# Substitution by substitution: a minibinder against a UTRA domain

The surface this binder covers runs across two short helical stretches of the target, their neighboring loops, the strand at the end of the chain and a few residues near its start. Exposed hydrophobic side chains lie there among charged ones. The target is a UTRA domain-containing protein from Hyphomicrobiales, and the binder has 78 residues in three helices.

Target: MPVEIDRPVAGDEVVLLERTTPQRYREWLIALTGGIEGVPAEIRNRIPAPEEELKTLLARMLPGDELWLARSRRFEPTALIGNRGIAVVRNGHAVWYRIGMHH

Starting binder: MTELDKLSLILAEWFKEKLKEAKSIEEVKNAINLKYALAIGVLSSLIKEEEDKEDFYKGFIEAFEKEIKELIEKYKKQ

Modelled complex:
């Protein structure tokens, strides 16, 4: 059964922002959510490596695929509309998307 | 009590404190998003069976979407 946190998307459902890596995606979300310093050590010490966290998404990649930071097409964060995430991009089009943050 | 149960309680207590400290809807939104990310990244790693992990994801995603939807409706009613 597919993992529902990674979903197939049509290329026009998300807007591609920039090419990324698992580590840079991690850093991006930490910055956007205000940081992890206040998270209890018991939780923080168990945060998996960025590649392990994204394992199921990465497993969907084919040769030539890229990872991109992305956002929903409908995107008005101050009105609590939209999301940000990471996409698998194939032949210039997003094919898989994981939401990292809702607005 | 399992380690999953223990860490789930620690995360829930942290979240309650973040909500008490929140001074804006943006801070509530950030707390909800961070709770979601930690649950997916940390708590799911303690689940051994893939079918149980998928059930965890489904249940948590439904709860998360409910929490965000409620926040949005509250914002619209200001």
């Amino acid at each position: 059964m597919p993992v529902e946190i990674d979903r197939p998307v049509a290329g026009d459902e998300v807007v591609l922002l920039e090419r990324t890596t698992p580590q840079r995606y991690r850093e991006w979300l930490i910055a956007l959510t205000g940081g992890i310093e206040g998270v209890p050590a018991e939780i923080r010490n168990r945060i998996p490596a960025p590649e392990e966290e994204l394992k199921t998404l990465l497993a969907r990649m084919l040769p030539g695929d890229e990872l991109w930071l992305a956002r929903s097409r409908r995107f008005e964060p101050t009105a609590l509309i939209g999301n940000r995430g990471i996409a698998v991009v194939r032949n210039g089009h997003a094919v898989w998307y994981r939401i990292g943050m809702h607005h | 009590m399992t380690e999953l149960d223990k860490l789930s309680l620690i995360l829930a207590e942290w979240f309650k404190e973040k909500l008490k400290e929140a001074k804006s809807i943006e801070e509530v939104k950030n707390a909800i998003n961070l709770k979601y990310a930690l649950a997916i990244g940390v708590l799911s790693s303690l689940i051994k069976e893939e079918e149980d992990k998928e059930d965890f994801y489904k249940g948590f995603i439904e709860a998360f979407e409910k929490e965000i939807k409620e926040l949005i409706e509250k914002y619209k009613k200001q």

Nothing here is measured: the structures are predictions, and the effect of each sequence change is inferred from them. Each variant is built on the working design, the best so far, and compared with it. Substituted residues belong to the binder, and the partners they contact belong to the target.

## Lys58→Arg, Phe64→Arg and Glu65→Ile

In helix 3, Phe64 rests against the target's His102, while Lys58 and Glu65 have no steady partner. Does this variant bind more tightly or more loosely?

More tightly, the prediction says, so it becomes the working design. Arg64 keeps the His102 contact, Ile65 grazes the same histidine, and Arg58 brushes Pro2 and Val3. Slightly wider coverage may help, but no single substitution can take the credit.

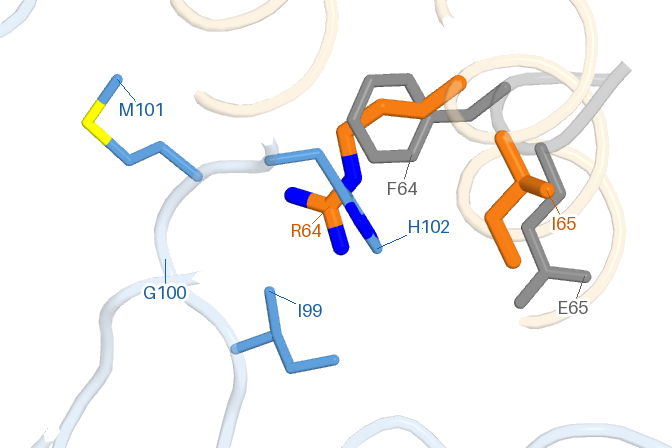
Phe64→Arg and Glu65→Ile beside target residues Ile99 to His102, with old side chains gray, new ones orange and the target's residues blue. Throughout, dashed lines are the polar contacts of just the one model drawn; a bond that most other predictions lack is treated as absent in the text.

## Ile61→Met, Arg64→Ala and Leu71→Val

Along helix 3, Ile61 touches the target's Val3 and Ile5, Arg64 its His102, and Leu71 its Leu80. Are these substitutions harmful or helpful?

Harmful, by prediction. Met61 only skims His102, and the shorter Ala64 and Val71 reach nothing consistently. Losing packing at three places probably explains the decline.

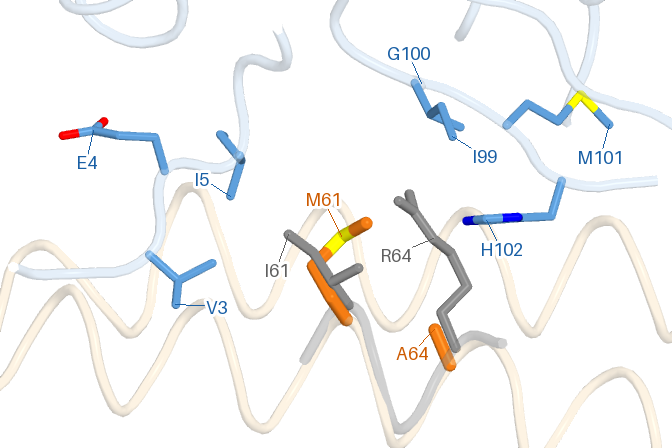
Ile61→Met and Arg64→Ala with target residues Val3 to Ile5 and Ile99 to His102.

## Trp14→Ser

Trp14, in helix 1, covers the target's Val39 and Pro40 and hydrogen bonds to the backbone of Gly38. Is serine predicted to strengthen or weaken binding?

To weaken it. Ser14 retains only Pro40. Tryptophan offers a broad face and a hydrogen bond donor together, and serine seems too short to replace either.

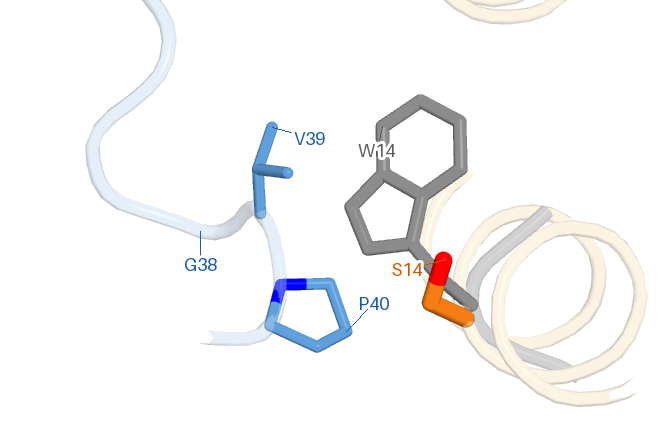
Trp14→Ser with the target's Gly38, Val39 and Pro40.

## Asn33→Glu, Leu38→Phe and Arg58→Lys

In helix 2, Asn33 meets the target's Met101 and His102, hydrogen bonding to the latter's backbone, and Leu38 sits against Val39, Ile43 and Ile47. Arg58 brushes Pro2 and Val3. How does this variant compare?

Its predicted binding is far weaker. Glu33 keeps the backbone bond but stops packing against His102, and the binder's Lys29 loses its hydrogen bond to His103. Lys58 lies against Val3, and Phe38 adds Ile36. The ring may crowd this patch, though the other substitutions could contribute.

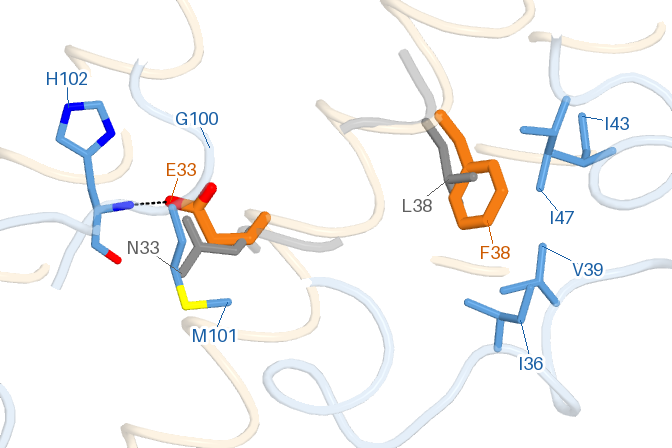
Leu38→Phe and Asn33→Glu with the target's Ile36, Val39, Ile43, Ile47, Met101 and His102.

## Leu7→Tyr, Asn33→Gln and Tyr57→Met

Leu7, in helix 1, contacts the target's Glu42 and Ile43. Asn33 holds Met101 and His102, and Tyr57, in helix 3, leans on Ile5. Is binding tighter or looser?

Looser, as modelled. All three replacements keep their partners, and Tyr7 adds Arg46. However, the binder's Ile25 loses Leu80 and its Ile68 loses His102, which may reflect a small shift in how it sits.

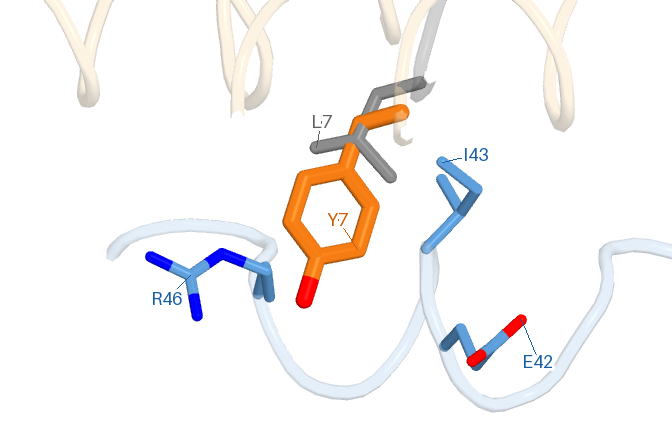
Leu7→Tyr with the target's Glu42, Ile43 and Arg46.

## Leu7→Gln, Arg64→Asn and Ile68→Leu

Leu7 lies against the target's Glu42 and Ile43, while Arg64 and Ile68 share His102. Do these substitutions hurt or help?

They are predicted to hurt. Gln7 trades Glu42 for Arg46, Leu68 keeps His102, and Asn64 scarcely reaches it. The binder's Ile61 also slips off Ile5. Thinner packing is a plausible cause.

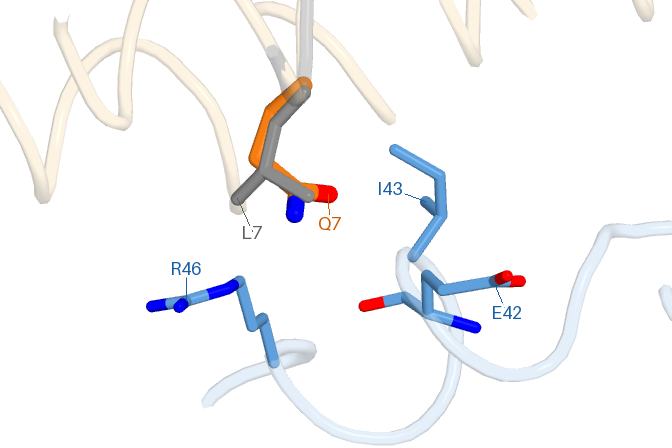
Leu7→Gln with the target's Glu42, Ile43 and Arg46.

## Leu34→Arg

Leu34, in helix 2, nestles against Ile36 in a target loop. Should arginine strengthen or weaken binding?

The prediction is that it weakens it. Arg34 touches Gly35 and hydrogen bonds to the backbones of Thr33 and Gly35, but leaves Ile36. The new bonds apparently do not repay the lost hydrophobic contact.

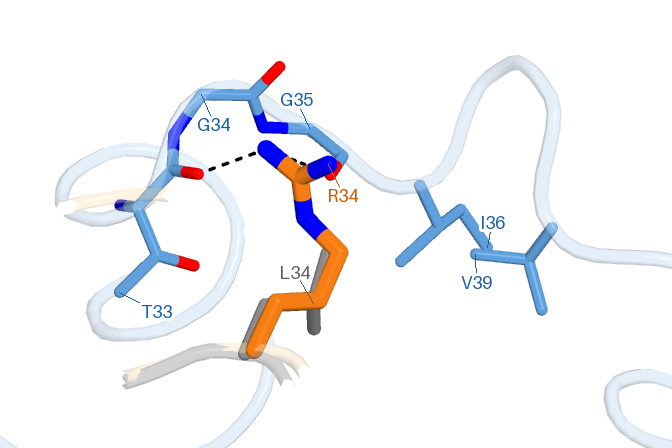
Leu34→Arg with target residues Thr33 to Ile36 and Val39.

## Leu34→Glu

The same leucine, still against the target's Ile36, now takes a negative charge. How does this variant fare?

It is expected to bind more weakly. Glu34 makes only glancing contact with Thr33, Gly35, Ile36 and Val39. Since both charges do worse, the position seems to favor a nonpolar side chain.

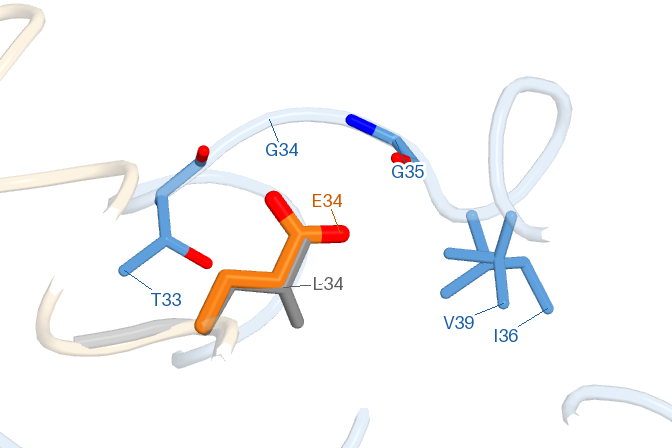
Leu34→Glu with target residues Thr33 to Ile36 and Val39.

## Ile10→Val, Leu38→Tyr and Leu71→Val

Ile10, in helix 1, spans the target's Pro40, Glu42 and Ile43. Leu38 covers Val39, Ile43 and Ile47, and Leu71 touches Leu80. Tighter or looser?

Far looser, according to the prediction. Tyr38 keeps leucine's partners, but Val10 drops Glu42, Val71 drops Leu80, and the binder's Trp14 loses its backbone hydrogen bond. A ring at position 38 again accompanies a large decline, although it is never tested alone.

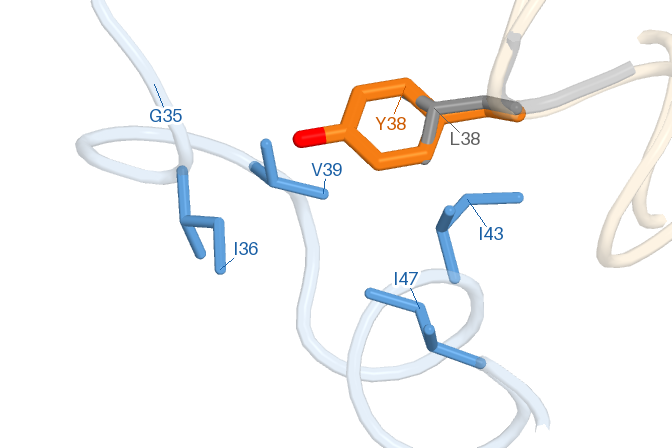
Leu38→Tyr with the target's Ile36, Val39, Ile43 and Ile47.

## Gly41→Trp, Ile68→Gln and Ile72→Phe

Gly41, in helix 2, just grazes the target's Pro48. In helix 3, Ile68 contacts His102 and Ile72 contacts Leu80. Harmful or helpful?

Neither, in the prediction, and the working design stays. Trp41 reaches Arg26, Ile47 and Glu53, hydrogen bonding to the glutamate, and Phe72 keeps Leu80. But Gln68 only brushes His102 and His103, and the binder's Ile61 and Leu71 lose Ile5 and Leu80, respectively. Gains and losses may cancel.

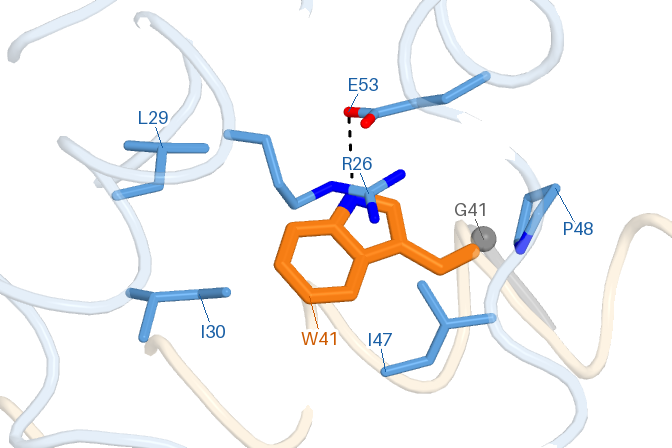
Gly41→Trp with the target's Arg26, Ile47, Pro48 and Glu53.

## Tyr57→Ile

Tyr57 leans on the target's Ile5. Is isoleucine predicted to strengthen or weaken binding?

To strengthen it, and this becomes the working design. Ile57 keeps Ile5, the binder's Val42 gains Ile43, and its Glu54 no longer sits close to the like charge of the target's Glu4. The compact side chain may let the binder settle more comfortably.

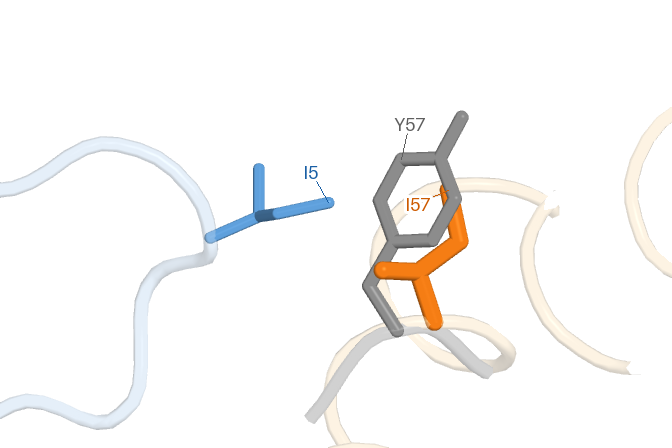
Tyr57→Ile with the target's Ile5.

## Val42→Ile

Val42, in helix 2, fits against the target's Ile43, Arg46 and Ile47. How does the variant bind with one more carbon here?

Far more weakly, as computed. Ile42 has the same partners, so the contacts do not explain the drop. There may simply be no spare room.

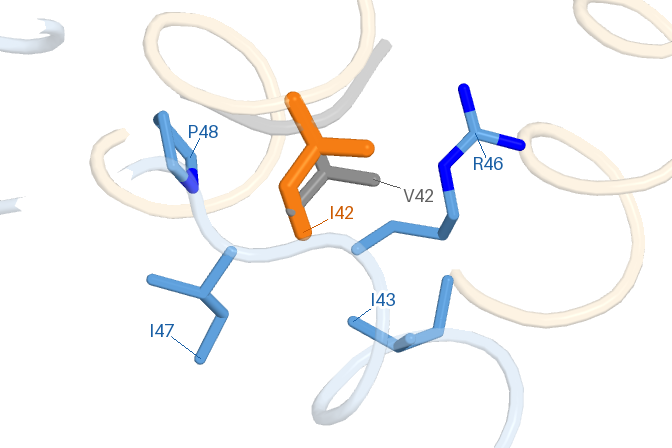
Val42→Ile with the target's Ile43, Arg46, Ile47 and Pro48.

## Lys6→Glu

Lys6, in helix 1, has no steady partner on the target. Does reversing its charge tighten or loosen binding?

Neither: predicted binding is about the same, and lysine stays. Glu6 also finds no partner, which probably explains the indifference.

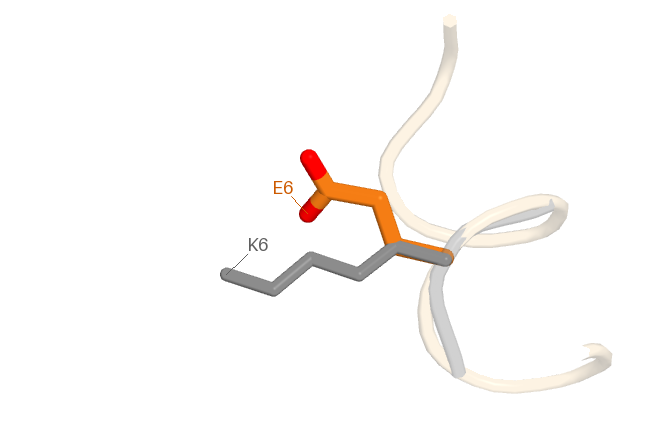
Lys6→Glu, with no target residue near enough to draw.

## Glu3→Leu, Val42→Ala and Arg58→Gly

Glu3, in helix 1, forms a salt bridge with the target's Arg46, and Arg58 now forms one with its Glu4. Val42 contacts Ile43, Arg46 and Ile47. Do these substitutions hurt or help?

The prediction says they hurt. Both salt bridges vanish and Ala42 loses Ile43, though the binder's Leu46 gains Arg46. Any of the losses could matter, and glycine may also destabilize helix 3.

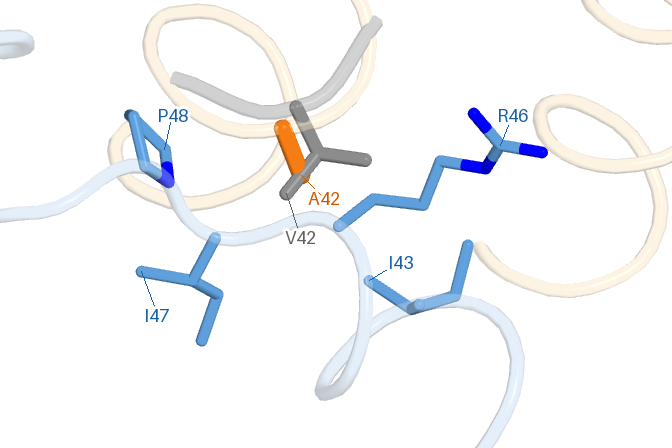
Val42→Ala with the target's Ile43, Arg46, Ile47 and Pro48.

## Leu11→Ile, Leu38→Glu and Glu62→Phe

Leu11 skims the target's Ile43, Leu38 covers Val39, Ile43 and Ile47, and Glu62 rests on Val3. Stronger or weaker binding?

Far weaker, by prediction, and the binder can no longer be placed reliably, so its new contacts are unknown. Burying Glu38's charge against a hydrophobic patch is the likeliest cause, though not an isolated one.

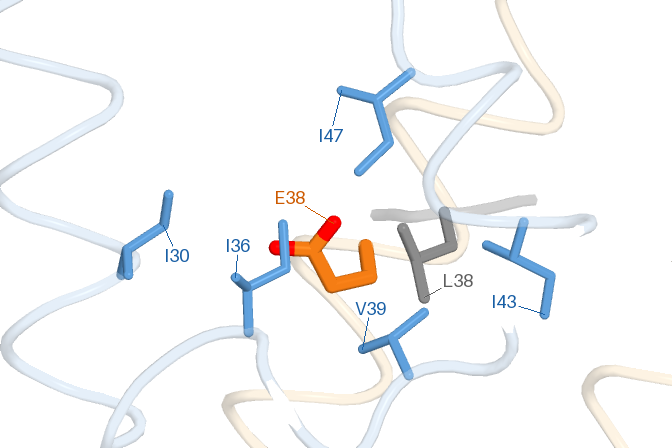
Leu38→Glu with the target's Ile36, Val39, Ile43 and Ile47.

## Gly41→Phe, Val42→Asp and Ile72→Tyr

Gly41 grazes the target's Pro48 and Glu53, Val42 contacts Ile43, Arg46 and Ile47, and Ile72 touches Leu80. How does this variant compare?

It is predicted to bind more weakly. Phe41 reaches Ile5, Glu53 and Arg98, and Tyr72 adds Ala79. Asp42 forms a salt bridge with Arg46 and a hydrogen bond to Ile47's backbone, but the binder's Glu3 loses Arg46 and its Leu7 loses Ile43. The aspartate may merely take over an existing charge pair while disturbing the hydrophobic packing.

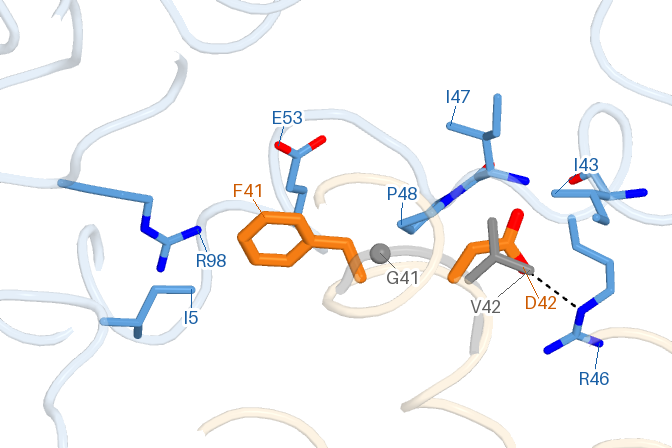
Val42→Asp and Gly41→Phe with the target's Ile5, Ile43, Arg46, Ile47, Glu53 and Arg98.

## What this target wants

The best design overall carries Tyr57→Ile, Lys58→Arg, Phe64→Arg and Glu65→Ile, all in helix 3. Its predicted interface is confident and ranks far above the starting one.

Final binder: MTELDKLSLILAEWFKEKLKEAKSIEEVKNAINLKYALAIGVLSSLIKEEEDKEDFIRGFIEARIKEIKELIEKYKKQ

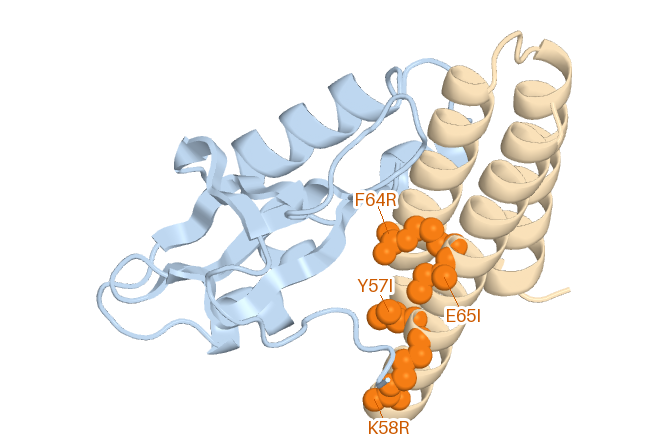
The final complex, with the target pale blue, the binder pale orange and side chains that differ from the start as orange spheres.

The predictions favor closely fitted nonpolar side chains over the target's Ile36 to Ile47 stretch: the binder's Leu7, Ile10, Leu34, Leu38 and Val42, with Trp14 adding a broad ring and a backbone hydrogen bond. Elsewhere, the binder's Ile57 and Ile61 cover the target's Ile5, Ile68 meets His102, and Ile25, Leu71, Ile72 and Tyr75 surround Leu80.

Polar binder residues complete the modelled interface. Glu3 pairs with the target's Arg46 and Arg58 with its Glu4, while Lys29 hydrogen bonds to His103, Asn33 to the backbone of His102, and Arg64 to the backbone of Ile99.

On the binder, the predictions argue against shrinking Trp14, charging position 34 or enlarging Val42. They also disfavor rings or a negative charge at position 38, though that evidence comes only from combined substitutions. Keeping a snug hydrophobic fit appears to count for more than adding contacts.